Student: What is the target, and where does the binder sit on it?

Tutor: It is a CxxH/CxxC protein from a Dehalococcoidia bacterium, possibly just one domain of it. The site spans strands, loops and short helical stretches, mixing acidic side chains with nonpolar ones and exposed backbone.

Student: The target sequence is: MAKRWRPPFNFKRYCGDSATMLVHDLVCEKPDCHVSTFEDEQITMWDSEEEVAEVFAGGEWSQCQLCESGALYFTPREELK

The starting binder, an antibody Fv, is: VH: EVQLQQSGAELVRPGASVKLSCTTSGFDTNKLHMHWVKQRPEQGLEWIGRLVFKVINIKYDPKFQGKATITVDTSSNTAYLHLSSLTSEDTAVYYCDGRDYLPTIAYWGPGTSVTVSS VL: DIVMTQSPSSLTVTTGEKVTMTCKSSQSLFYKPKNKNYLTWYQQKPGQSPKLLIYWASTRYSGVPDRFTGSGSGTDFTLSISGVQAEDLAVYYCQNNLRLPYTFGAGTKLELK

The two are predicted to dock like this:
Amino acid sequence: MAKRWRPPFNFKRYCGDSATMLVHDLVCEKPDCHVSTFEDEQITMWDSEEEVAEVFAGGEWSQCQLCESGALYFTPREELK
Amino acid sequence: EVQLQQSGAELVRPGASVKLSCTTSGFDTNKLHMHWVKQRPEQGLEWIGRLVFKVINIKYDPKFQGKATITVDTSSNTAYLHLSSLTSEDTAVYYCDGRDYLPTIAYWGPGTSVTVSS
Amino acid sequence: DIVMTQSPSSLTVTTGEKVTMTCKSSQSLFYKPKNKNYLTWYQQKPGQSPKLLIYWASTRYSGVPDRFTGSGSGTDFTLSISGVQAEDLAVYYCQNNLRLPYTFGAGTKLELK
């Protein structure tokens, strides 16, 4: 598990990068997500599936395709169909 | 130092298309978000869409989908706004608005005037 | 879409007066994960491009004079100018920066007597 305890991560699962407007699932994090290079100000964290669903309903964020391979959480399969 | 240069005024006929440019210098493109904004006289400002330079992540106001298309040439640090099927409603000044997501830099271009003459 | 309602549509004042204008959003612009209100104020002087004035509702952009104060939270926001000067003649716009589309208010035009 690639969860991080240090602020601003605070052991939360989903990491938004304001530089790219991508949301990363840290459980499925890949090296090419470059999460370790993020500055604190570019980080926004969410932990629950409900929070992330509202994030995508807002329209401004996109799912990182590198770290989505383990789940289609942000875009449920029923909605994709 | 930090500069946004926009292409010159356009006088076009209804039904035509136009391609507006915005060239950036002095921005860190790894942090750059560029917005396009329309301003008609007396109607204020309308947000068209946003380009994230680092990963070419583009979003639009749905009312501009089909009208406006944002593209980028990373080799020249130039973004483009393509406007199609022009009508009198498209007569406006079009701004590019570049900003750092850490709001340490924010700068609007000078605008490009587009006049659609019937 | 989040609707941004500015009032008044215009103001006429004398230099040195305090000016207050409001911006109301149809949905809260408070973003709990960042503890910020994602409201931005712009100033557009005649014949010029808009300029960033205030971001996160109350943070002045670099170089903006102290007489400009942004306040409010949630759905209700205020821009105040203490001691209006001649160069403050402009239209002031607020913008939702929380949710797409990033809608603007219709603007408040500041005029001098």

How should I read the results?

Tutor: All structures and effects on binding here come from a prediction model, not from laboratory tests. Numbering runs sequentially along each chain rather than by an antibody scheme. Binder residues carry VH or VL, and unlabelled residues are the target's. Each step mutates the baseline, the best design so far, and is compared with it.

Student: What happens with VH H33Q, VH R50Q and VL Y31G?

Tutor: The variant ranks lower and is dropped. Originally, VH H33 hydrogen-bonds to the backbone of S18 and A19, VH R50 to that of E60, and both rest against M21. VL Y31 touches T44 and bonds to W46. The model cannot place the mutant reliably, so we cannot tell which loss matters.

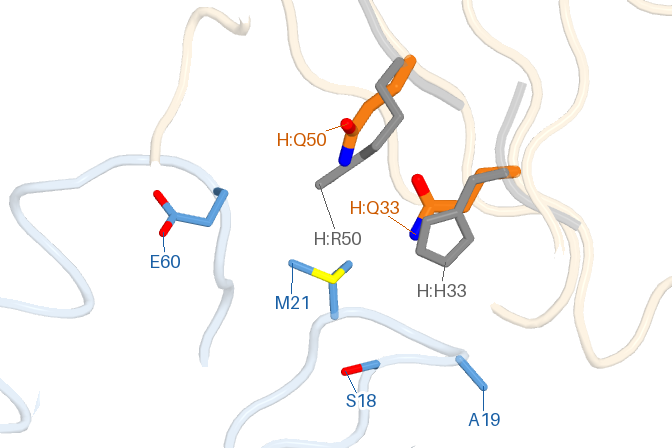
VH H33Q and VH R50Q laid onto the earlier pose near S18, A19, M21 and E60, with old side chains gray, new ones orange and target residues blue. These views use one predicted model apiece and draw its polar contacts as dashes; the text goes by what most predictions agree on, which may be fewer bonds.

Student: And VH Y101R with VL Y31W?

Tutor: Computed binding hardly moves, so the baseline stays. VH R101 gives up A19 and Q42 to reach M21 and form a salt bridge with E60, while VL W31 lies against T44, W46 and W61. However, VH R50 loses its hold on M21 and E60, so gains and losses may cancel.

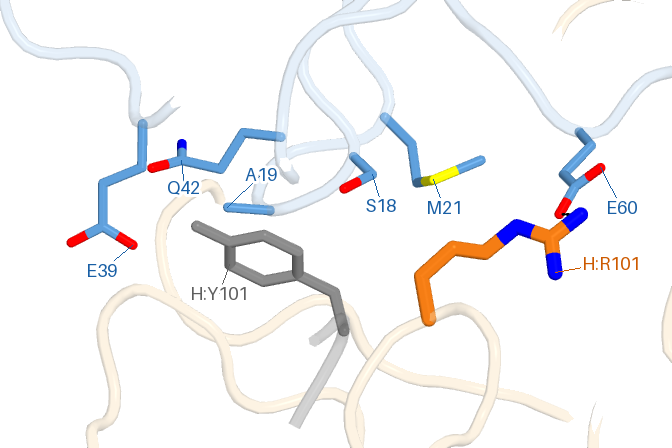
VH Y101R with target S18, M21, Q42 and E60.

Student: What about VH Y101F alone?

Tutor: It ranks about level and is not kept. Phenylalanine covers S18, A19 and Q42 as tyrosine does, but lacks the hydroxyl that bonds to Q42. That hydrogen bond appears dispensable.

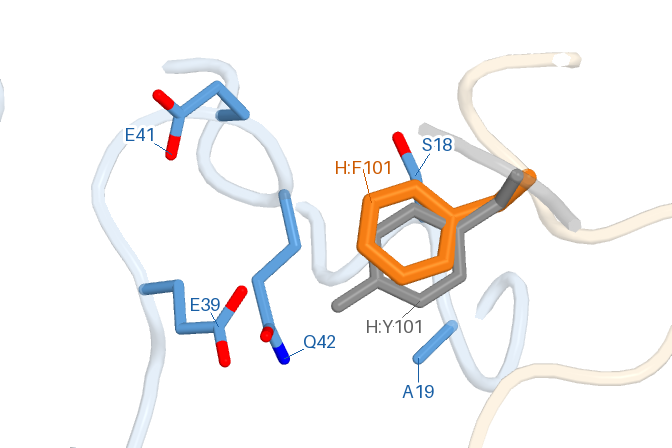
VH Y101F with target S18, A19 and Q42.

Student: Suppose VH Y101F comes with VH K59R and VH L102R?

Tutor: The predicted effect is neutral, leaving the baseline unchanged. VH R59 repeats the lysine's hydrogen bonds to S62 and the G59 backbone. VH R102 trades contact with E41 for a salt bridge to E39, and the phenylalanine extends to E41. VH R50 again lets go of M21 and E60. An extra salt bridge does not guarantee a net gain.

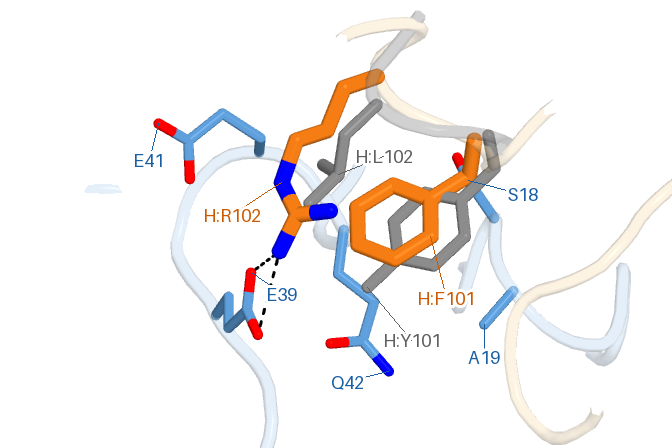
VH Y101F and VH L102R with target A19, E39, E41 and Q42.

Student: How do VH N57Q and VL L98S fare?

Tutor: This is a better predicted binder, and it becomes the baseline. The glutamine preserves the bond to the T20 backbone, and VL 98 only grazes E60 either way. The differences lie nearby: VL Y31 bonds to W61, VL P33 meets W46, and VL Y102 bonds to E60 as VL R99 loses its salt bridge there. The VL loops may settle better, but neither mutation can be credited alone.

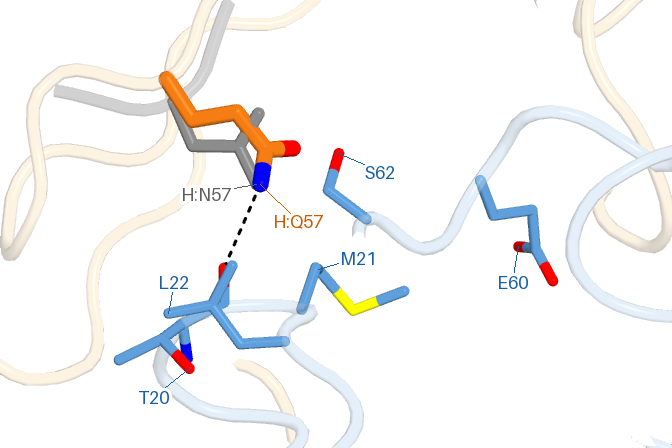
VH N57Q with target T20, M21, L22 and S62.

Student: What follows from VH R50Q with VL L100V?

Tutor: Computed binding falls sharply, and both are discarded. In the baseline, VL L100 lies along G59 and E60 and makes a backbone-to-backbone hydrogen bond with G58, while VH R50 spans M21 and E60. The mutant has no trustworthy pose. Shortening both side chains plausibly undermines the grip on this target loop.

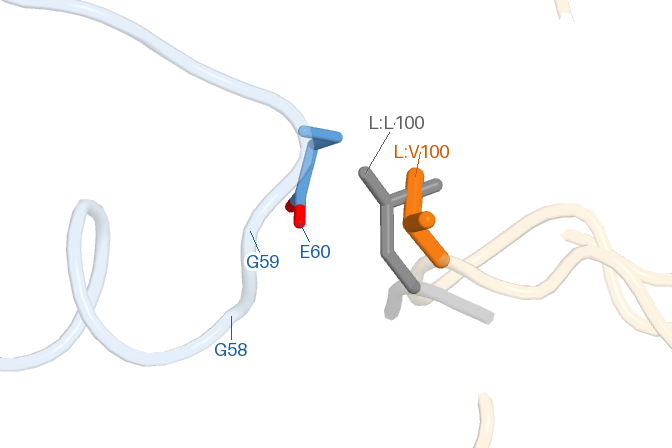
VL L100V with target G58, G59 and E60.

Student: And VH R50F, VL S98L and VL L100S?

Tutor: By the model, this variant is far less likely to bind, so it is dropped. Its placement is also uncertain. Phenylalanine cannot donate the arginine's hydrogen bond to E60, and serine offers G59 little nonpolar surface. Either could matter, as could restoring leucine at VL 98.

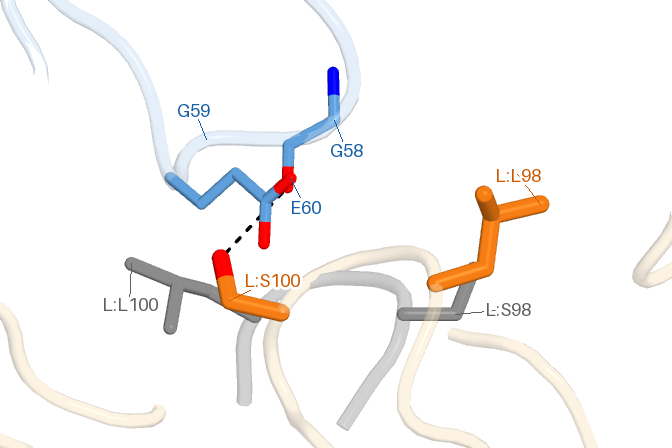
VL L100S and VL S98L with target G58, G59 and E60.

Student: What of VH V52I, VH Y101F and VL Y31N?

Tutor: The predicted effect is positive, and all three enter the baseline. VH I52 sits on T20 and M21 like valine, perhaps filling the space better with its extra carbon. VH F101 retains its ring contacts, while VL N31 gives up T44 and W61. VL R99 gains a bond to the A57 backbone, and VH Q57 loses its bond to T20. The phenylalanine was neutral alone, which points toward the other mutations without separating them.

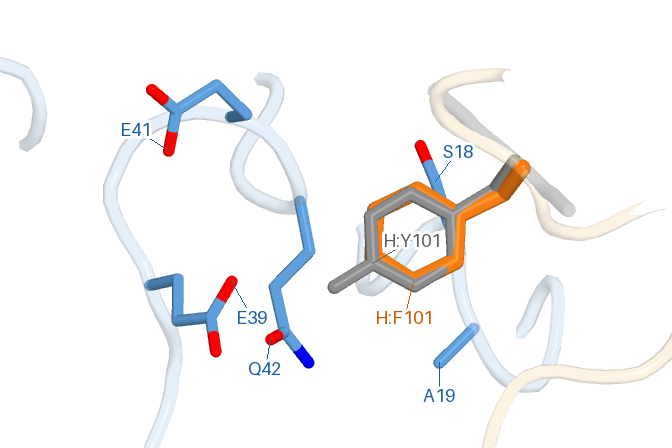
VH Y101F with target S18, A19, E41 and Q42.

Student: What does VL Y102D do?

Tutor: Computed binding goes up, giving a new baseline. The tyrosine touches and hydrogen-bonds to E60, whereas aspartate puts a negative charge beside it, which ordinarily repels. But VH R50 now forms a salt bridge with E60. Removing the ring may free the glutamate for that partner, and the aspartate may help position the arginine.

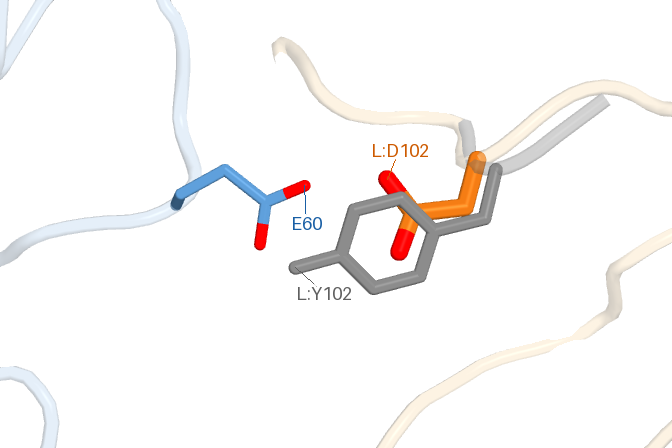
VL Y102D with target E60.

Student: How about VH I56D and VL K34N?

Tutor: The pair makes a poorer predicted binder and is left behind. VH 56 has no lasting target contact in either form. VL K34 reaches the I43 backbone and lies against T44, while the shorter asparagine only brushes T44, and VL P33 loses T44 too. Lost reach is a plausible cause, though both mutations also make the binder more negative against an acidic target.

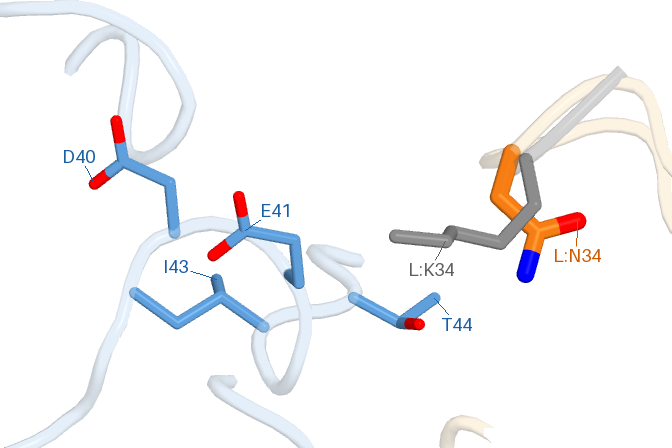
VL K34N with target E41, I43 and T44.

Student: And VL R99G?

Tutor: It ranks lower, so arginine stays. In this baseline the arginine forms a salt bridge with E54 and covers G58. Glycine offers only a backbone hydrogen bond to E60, apparently too little compensation, and may loosen the binder's loop.

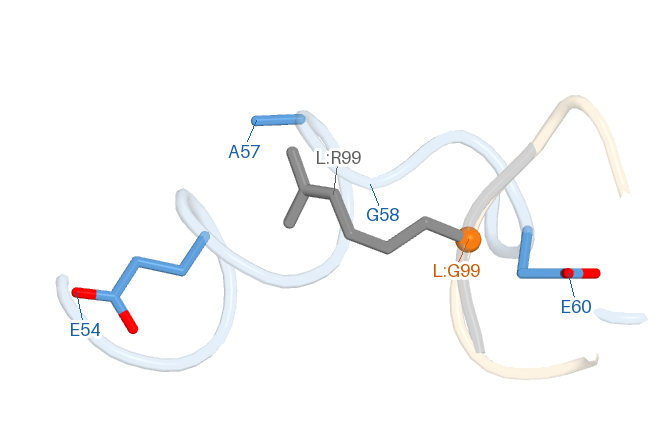
VL R99G with target E54, G58 and E60.

Student: What happens with VL L100Y?

Tutor: The predicted effect is strongly negative, and leucine is retained. Tyrosine keeps the G58 backbone bond and the G59 contact, but swaps packing against E60 for a backbone hydrogen bond. VH R50 also slips off M21. These modest shifts do not fully explain the drop, though the ring may fit this spot poorly.

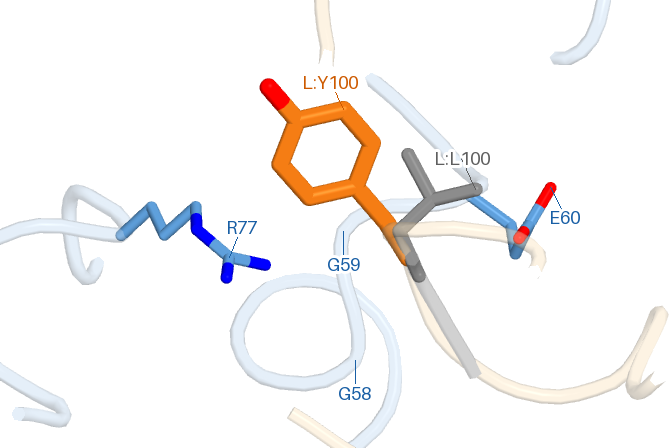
VL L100Y with target G58, G59, E60 and R77.

Student: What about VH Q57M?

Tutor: Computed binding is essentially unchanged, as is the baseline. The glutamine by now only skims T20, M21, L22 and S62. Methionine settles against L22 and S62, but that nonpolar contact brings no clear benefit.

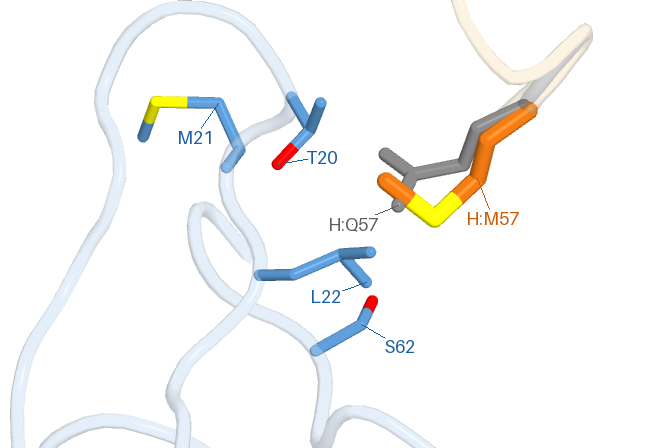
VH Q57M with target T20, M21, L22 and S62.

Student: And VH F101A, VH L102Y and VL S98Y together?

Tutor: They rank about the same and are not adopted. VH A101 keeps only S18, but VH Y102 covers A19, E39, E41 and Q42 and hydrogen-bonds to Q42. One ring seems to stand in for its neighbour. VL Y98 remains marginal to E60, and VL R99 loses its E54 salt bridge, so that bridge alone may not explain the arginine's value.

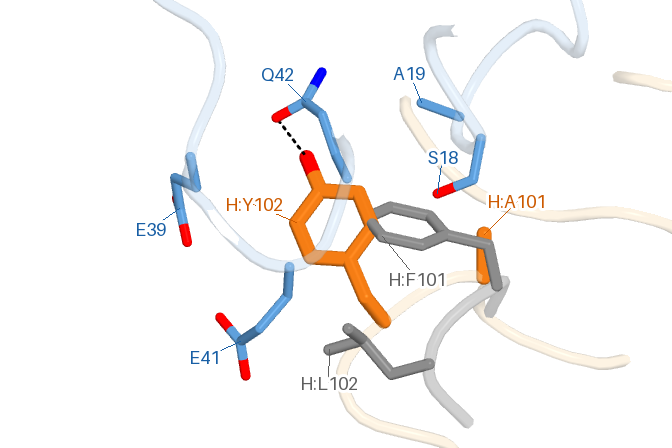
VH L102Y and VH F101A with target S18, A19, E41 and Q42.

Student: What comes of VH I52T, VL S98L and VL D102Y?

Tutor: The result is a much poorer predicted binder, and it is set aside. The smaller, polar threonine holds T20 but loses M21. VL L98 scarcely reaches E60, while VL Y102 bonds to it again and the VH R50 salt bridge disappears. Both the M21 and E60 contacts may be suffering.

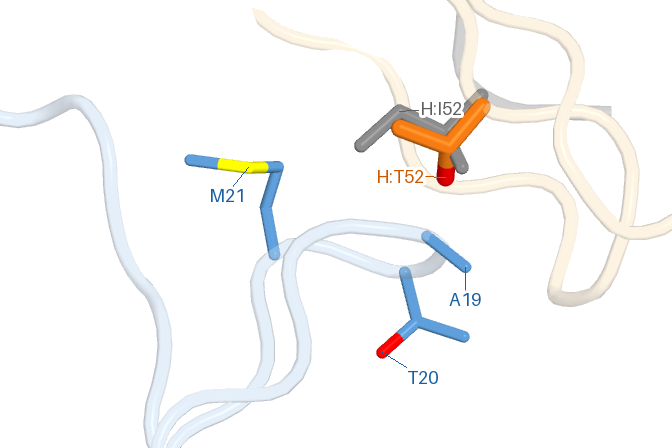
VH I52T with target A19, T20 and M21.

Student: How do VH K59G and VL S98R do?

Tutor: They rank far lower, and neither is kept. Glycine removes the lysine's hydrogen bonds to G59 and S62, and VH R50 loses M21. VL R98 gains no real contact with E60 despite its opposite charge. The missing lysine is a likely cause, but arginine could also crowd its own loop.

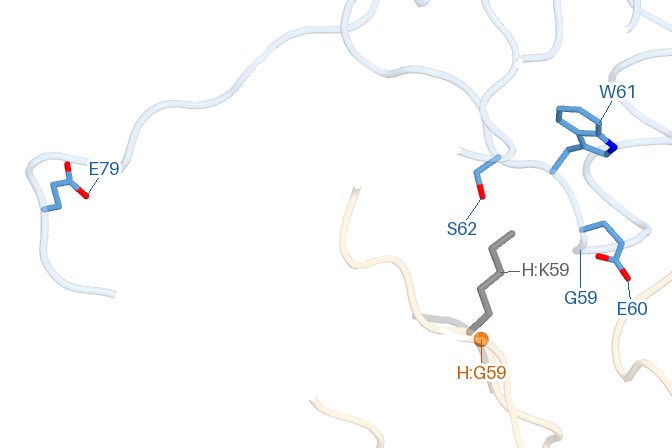
VH K59G with target G59, E60 and S62.

Student: And VL S98L with VL D102Y, leaving VH I52 alone?

Tutor: Computed binding goes down, so the baseline holds. Both side chains make only glancing contact with E60, and the salt bridges from VH R50 to E60 and VL R99 to E54 vanish. The drop is smaller than with VH I52T included, suggesting the threonine carries its own cost.

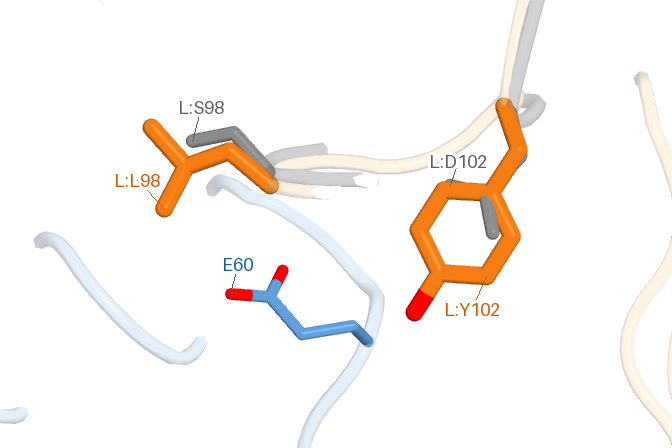
VL D102Y and VL S98L with target E60.

Student: What about VH I52L?

Tutor: The model finds it less likely to bind, so isoleucine remains. Leucine still touches T20 and M21, but VH H33 loses its bond to the A19 backbone. Branching farther from the backbone may disturb that neighbour, even at equal size.

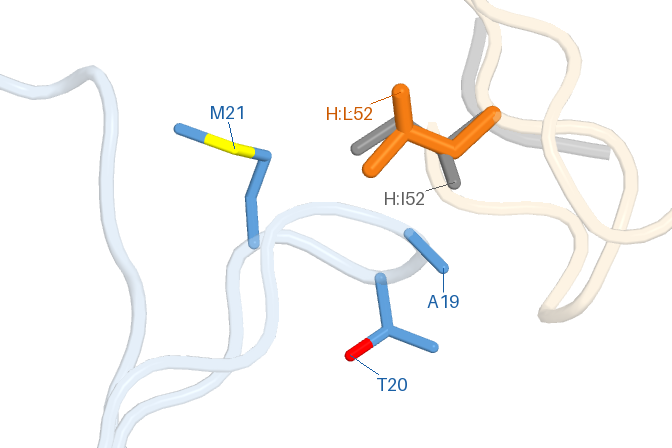
VH I52L with target A19, T20 and M21.

Student: Which design comes out best overall?

Tutor: The one carrying VH V52I, VH N57Q, VH Y101F, VL Y31N, VL L98S and VL Y102D. It is a far better predicted binder than the start, although confidence in its interface is only moderate.

Its sequence is: VH: EVQLQQSGAELVRPGASVKLSCTTSGFDTNKLHMHWVKQRPEQGLEWIGRLIFKVIQIKYDPKFQGKATITVDTSSNTAYLHLSSLTSEDTAVYYCDGRDFLPTIAYWGPGTSVTVSS VL: DIVMTQSPSSLTVTTGEKVTMTCKSSQSLFNKPKNKNYLTWYQQKPGQSPKLLIYWASTRYSGVPDRFTGSGSGTDFTLSISGVQAEDLAVYYCQNNSRLPDTFGAGTKLELK

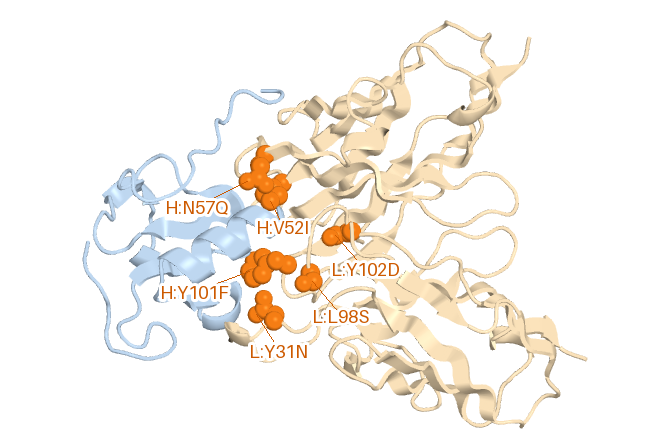
The whole final complex, with the target pale blue, the binder pale orange and side chains that differ from the start as orange spheres.

Student: So what does this target want from a binder?

Tutor: The predictions favor a close grip on the stretches from S18 to M21 and from G58 to S62. On the first, they favor nonpolar, beta-branched isoleucine at VH 52, beside VH H33 and its backbone bonds. On the second, they favor leucine at VL 100, arginine at VL 99 and a long hydrogen-bond donor, lysine or perhaps arginine, at VH 59. VH R50 links the two stretches, pairing with E60 when VL 102 is aspartate.

Around these, the model supports a lysine at VL 34 reaching I43 and T44, and a large side chain at VH 101 or 102 near A19 and Q42. VH 57 and VL 31 seem more tolerant.

It disfavors tyrosine at VL 100 or 102, glycine at VL 99, and leucine or threonine at VH 52. Replacing VH R50 or shortening VH K59 or VL K34 also looks risky, though those changes appear only in combinations. Adding positive charge is not enough on this acidic surface: the predictions favor charges that reach a partner without displacing an existing one.